Side-chain changes in a minibinder against a LOB domain protein

The residue that caught the eye at this site was a target tyrosine, with phenylalanines from the binder's loop gathered against it. It belonged to a largely helical surface on a LOB domain-containing protein from Pentapetalae. The binder had 63 residues, arranged as a long first helix, that loop and a shorter second helix.

The target sequence was: MSNPTSSRCAACKYLRRRCPQDCICSPYFPSNDPQRFAYVHKIYGASNVGKLLQQLPERARFEAVESLYYEALCRIQDPVYGCAGIVSWLQQQIHDVESEIAKTRAEITITK

The starting binder was: MSKKSKKKKIKKLKKKKKEIKKELEKIYLALEIDKNFFGGTEFFDENSQKLLIKTKKIIEKLD

The two are predicted to dock like this:
């Protein structure tokens, strides 16, 4: 069983600092997922993550961090195109799927 | 390939299209969060705005 109240969160572990009980990062960067903070820090920096969290009501913070993590992953995997490459690839996948559906529907009509 | 098999294939393709829409919705949300919190900074530029608009249009066409 983990001991999260006595452990530094992933953000404080990565930054090598004390993790207070009321750490703003702690709920969103758990110690069992160190890559989550590492990626977000690499792209945005700890200062920007802290500013985001401070500006948000608590109920919105988790989703915002999820979004930053997703975008950080995109930029790490594709530094030139980030999410733009993924969007274009998904658009092509949609086109291919719709073409195959149309073709298959036509084949049903011909088969009788 | 039988008529029944072709209808099953269409069902699988529609499932894949739904999964693609969900992935695009995740990307759209990420871009919208970036705009709201980093708009006017180096983390959300004109290309980011174009991508946000493009992503929304693709999603709308899938309805």

Every structure and every effect described here came from computer prediction, and none was measured. Each variant was made from the best design up to that point, called the template, and compared with it. All changes were in the binder.

1. With K3N and K14E adopted, the target was predicted to be held about as tightly as by the starting design. Both positions lay in the first helix. Binder K3 had rested against target I108 and K112, whereas the asparagine kept I108 and made a hydrogen bond to T111. Binder K14 had faced the like charge of target R105, and the glutamate formed a salt bridge there while also touching I101. That looked like attractive chemistry, yet the pair brought no clear gain, and the starting design remained the template.

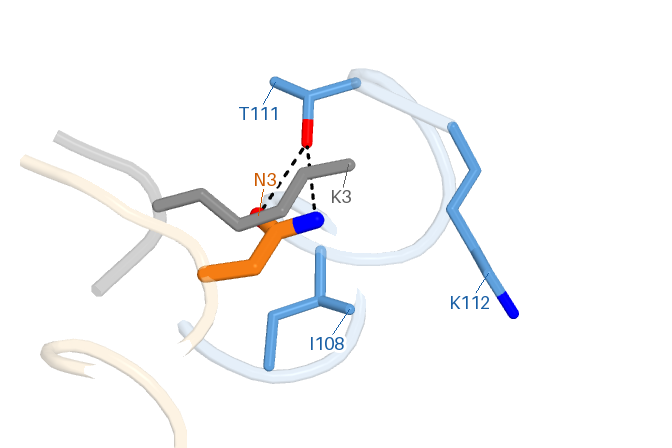
The K3N change near target I108, T111 and K112, with the old side chain in gray, the new one in orange and target residues in blue. Each close-up shows one of several predicted models, with close polar atoms joined by dashes; the text goes by what most predictions agree on, which may be fewer bonds.

2. Under I10Y and L51I, the computed affinity hardly moved. In the first helix, the tyrosine kept target R105 and exchanged T104 for I101 and I108. In the second, binder L51 had covered target C83, A84 and V87, but the isoleucine reached only A84. Other binder residues both gained and lost contacts. Gains and losses may have cancelled, and neither change was kept.

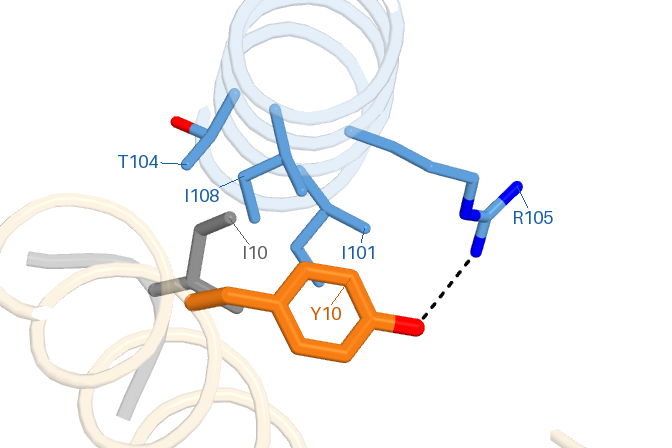
The I10Y change beside target I101, T104, R105 and I108.

3. The predicted consequence of L24V and I33P was weakened binding. Binder L24 had lain across target V87 and L90, and the shorter valine retained only L90. The proline gave up the contact of I33 with target A64, while binder F37 came away from target L52 and binder F38 from target Y44. Proline lacks the backbone hydrogen that a helix needs, so it may have disturbed the end of the first helix, although the valine could have shared the blame. Both changes were dropped.

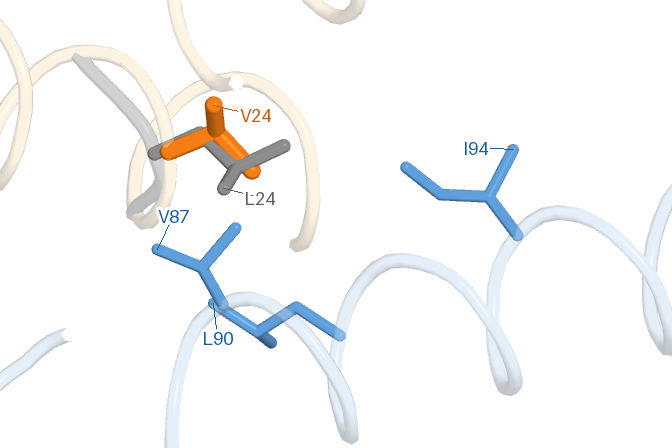
The L24V change with target V87, L90 and I94.

4. With K57E in place, the target was expected to be held about equally tightly. Neither the lysine nor the glutamate made a lasting contact with the target from this second-helix position, which probably explained why a full charge reversal mattered so little. The template stayed the same.

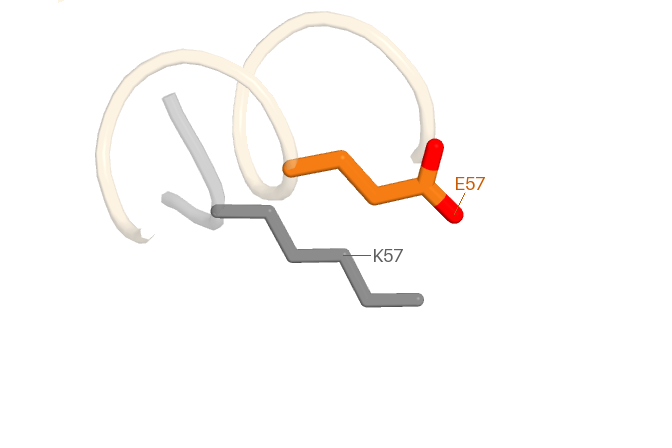
The K57E change, with no target residue near enough to be drawn.

5. Under K14Q and L62F, the modelled affinity stayed about level. The glutamine removed the positive charge next to target R105 but only grazed that residue and I101. Near the end of the second helix, the phenylalanine leaned on target I94 just as the leucine had, so the larger ring found no new partner. Neither change went forward.

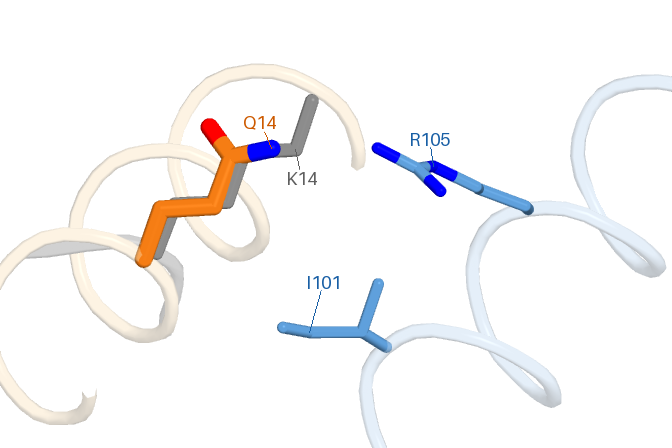
The K14Q change near target I101 and R105.

6. The consequence of D34E and F43L was strengthened binding in the prediction. Late in the first helix, binder D34 had sat near the like charge of target E71. The glutamate, one methylene longer, still had that neighbor, but now formed a salt bridge with target R75 and lay against Y44, hydrogen bonding to it. In the loop, the leucine touched target I43 where the phenylalanine had touched Y44, and the backbone hydrogen bond to R75 survived. Binder K26 also settled against target S67 and Y70. The longer reach of the acid was a plausible cause, though the two changes came together and their shares could not be separated. This variant became the template.

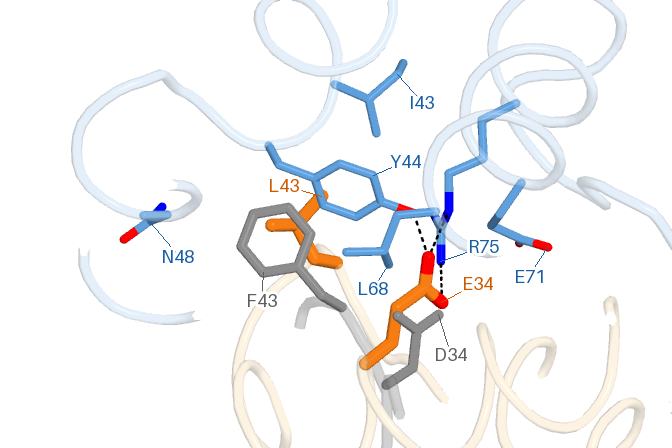
The D34E and F43L changes among target I43, Y44, N48, L68, E71 and R75.

7. Once K3Q and E23G were introduced, the target was predicted to be held about as firmly as by the new template. The glutamine stayed against target I108 and added hydrogen bonds to its backbone and to T111. The glycine, in the middle of the first helix, surrendered the hydrogen bond from binder E23 to target Y70, along with its packing against Y70 and L90. One change may have offset the other, or both may have mattered little. Neither was retained.

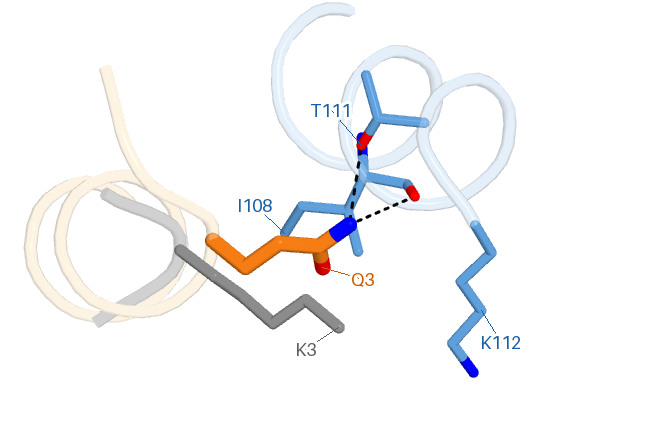
The K3Q change beside target I108, T111 and K112.

8. Under K6S, the expected affinity did not move appreciably. Binder K6 had stretched along target T104, E107 and I108 and made a hydrogen bond to T111. The small serine touched only I108, while farther along the helix binder A30 picked up target L68. The lysine's extra contacts thus seemed dispensable, and the template was left as it was.

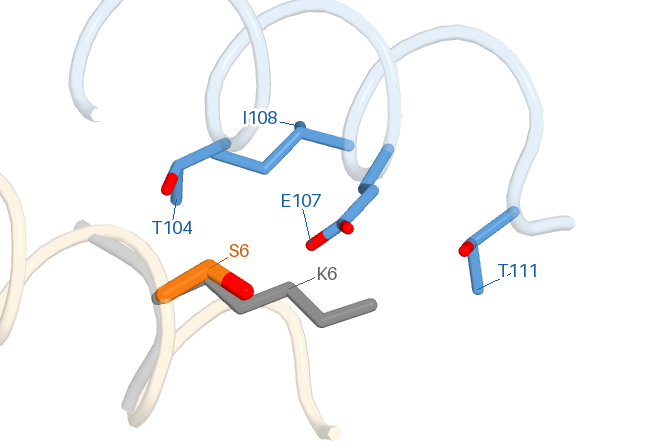
The K6S change with target T104, E107, I108 and T111.

9. The computed consequence of K3W was preserved binding. The lysine had rested on target I108, which the tryptophan, for all its size, merely brushed. Nearby, binder K6 gained a salt bridge to target E107. A large ring generally pays only when it can be buried, and this end of the helix apparently offered no such place. The change was not kept.

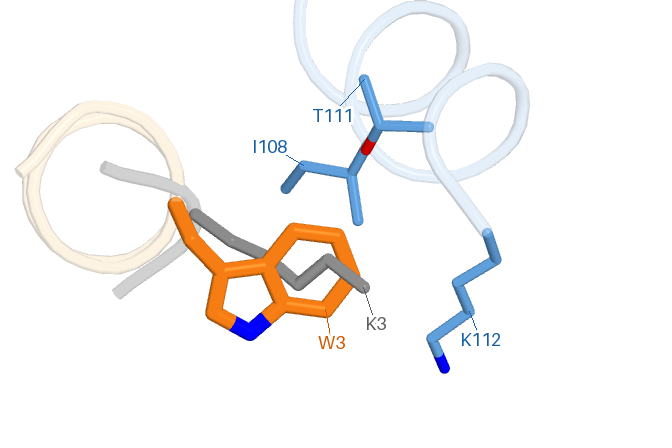
The K3W change near target I108, T111 and K112.

10. With A30L and F38L adopted, the target was predicted to be held more weakly. Binder A30 had fitted against target S67 and E71, and the leucine met S67 and Y70 instead. Despite some new contacts elsewhere, binder E23 lost its hydrogen bond to target Y70, and binder K26 lost its hold on target S67. In the loop, L38 kept target Y44 but let go of N48. Crowding at position 30, loss of the ring at 38, or both could have been responsible, and the pair was discarded.

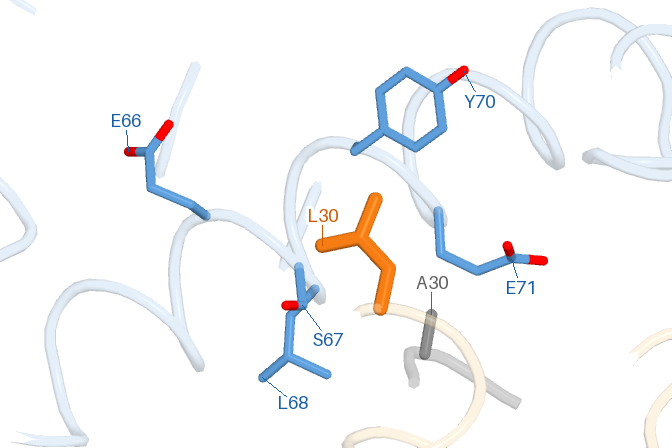
The A30L change among target E66, S67, L68, Y70 and E71.

11. Under K26S, the modelled affinity remained about where it was. The serine gave up the lysine's packing against target S67 and Y70, but kept the backbone hydrogen bond to S67 and added one from its hydroxyl. Binder N47 also gained a hydrogen bond to the backbone of target V80. Polar contacts may have made up for the lost surface, and the template kept its lysine.

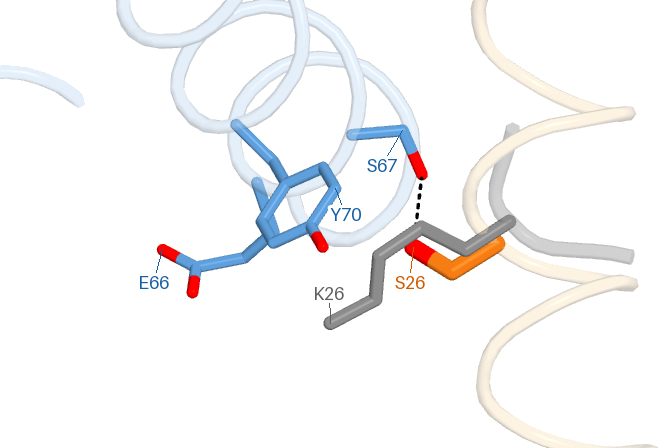
The K26S change beside target E66, S67 and Y70.

12. The predicted consequence of F37Y was stronger binding. At the end of the first helix, the tyrosine lay against target L52 and Q55, as the phenylalanine had, and its hydroxyl showed no hydrogen bond to the target. Its own contacts therefore did not explain the gain. Around it, however, binder F38 gained target L52 and L68, binder L43 closed against target R75, and binder E34 no longer pressed on target E71. The loop may have seated more snugly. This variant became the template, carrying Y37 forward with E34 and L43.

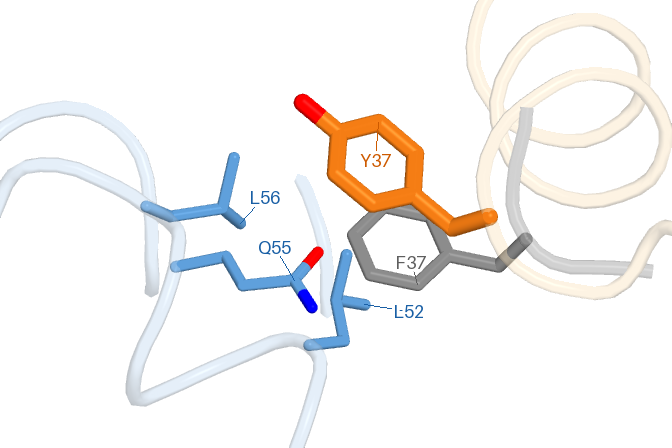
The F37Y change with target L52, Q55 and L56.

13. With K6L in place, the target was expected to be held about as tightly as before. The leucine covered target T104, E107 and I108, the same residues as the lysine in this template. Taken with the earlier serine, this suggested that position 6 depended on neither charge nor length. The change was not carried on.

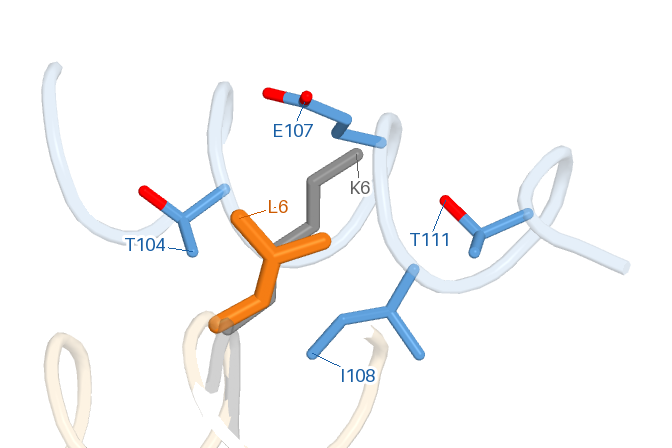
The K6L change near target T104, E107, I108 and T111.

14. Under K14R, the computed affinity held roughly steady. The arginine, like the lysine, placed a positive charge near target R105. Acidic, neutral and basic replacements had now all appeared here without a clear effect, although the first two had come with other changes. The template again stood.

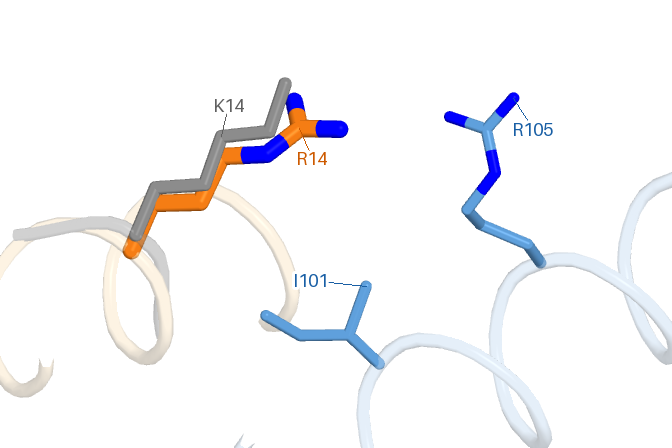
The K14R change beside target I101 and R105.

15. The modelled consequence of L13K and F38E was weakened binding. Binder L13 had nestled among target V97, E100 and I101. The lysine kept I101, lost V97 and formed a salt bridge with E100, while binder K9 lost its own bridge to that residue. In the loop, F38 had been surrounded by target Y44, N48, L52 and L68, and the glutamate left them all, only skimming Q55. A charge would be poorly suited to that largely nonpolar patch, but either change could have contributed. Neither was kept.

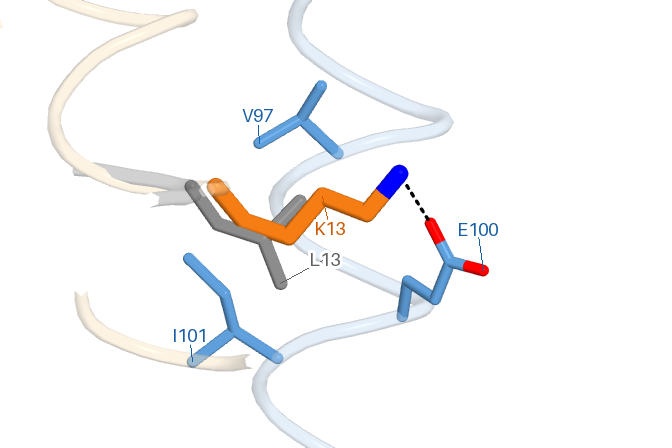
The L13K change with target V97, E100 and I101.

16. Once E34I was introduced, the target was predicted to be held more weakly. The isoleucine fitted against target Y44, L68 and E71 and removed the like-charge pairing with E71. It could offer neither the hydrogen bond to Y44 nor the salt bridge to R75, however, and binder F38 slipped off target L52 and L68. The glutamate's polar bonds seemed to be worth more than the added packing, and E34 stayed in the template.

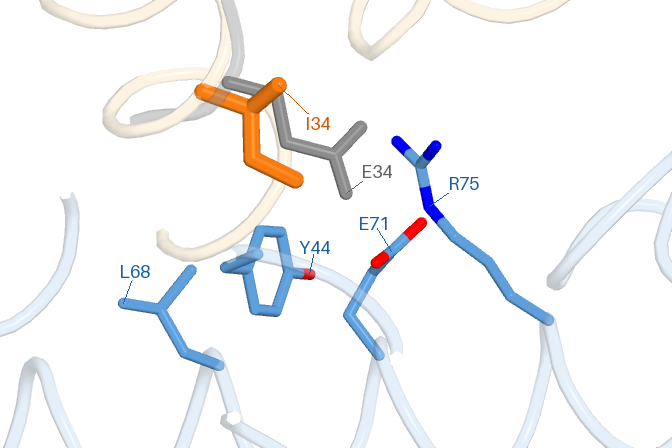
The E34I change among target Y44, L68, E71 and R75.

17. Under E34K, the predicted affinity moved far downward. The lysine did form a salt bridge with target E71, but it lost Y44 and brought a positive charge close to R75, the glutamate's former partner. Binder K26 also came away from target S67, and binder E23 lost its packing against target Y70. With opposite target charges within reach of this position, R75 appeared to be the one worth complementing. The change was rejected.

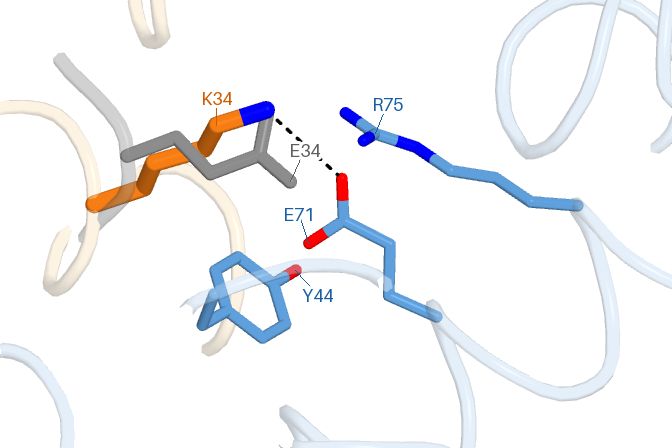
The E34K change near target Y44, E71 and R75.

The best design overall was variant 12, which carried D34E, F37Y and F43L and was predicted to bind far better than the starting design.

Its sequence was: MSKKSKKKKIKKLKKKKKEIKKELEKIYLALEIEKNYFGGTELFDENSQKLLIKTKKIIEKLD

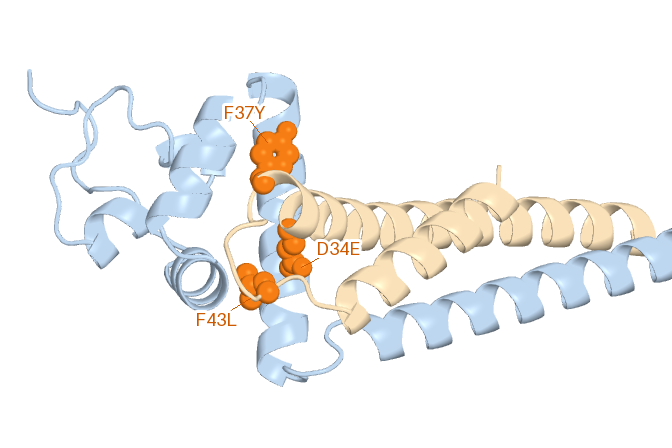
The whole final complex, with the target in pale blue, the binder in pale orange and the side chains that differ from the start as orange spheres.

What, then, did this target want? The predictions responded most clearly at the end of the binder's first helix and in the loop. They favored glutamate at binder position 34, an acid long enough to reach target R75 and Y44, and tyrosine over phenylalanine at 37, against target L52 and Q55. The favored design also had an aromatic ring at 38, among target Y44, N48, L52 and L68, and leucine at 43, beside target I43, Y44 and R75, although those two positions were only ever changed together with others.

Along the rest of the interface, that design kept a small alanine at binder position 30 and nonpolar side chains at 13, 24 and 33, again on the evidence of paired changes. Binder I20, I27 and I58 extended the packing but were never varied. Positions 3, 6, 14, 26 and 57 tolerated the replacements tried, and new hydrogen bonds or salt bridges near the start of the first helix brought no clear predicted benefit.

Above all, the predictions argued against a positive charge at binder position 34, and less severely against a nonpolar side chain there. They also disfavored proline at 33 with a shorter side chain at 24, more bulk at 30 with loss of the ring at 38, and charges in place of the nonpolar residues at 13 and 38.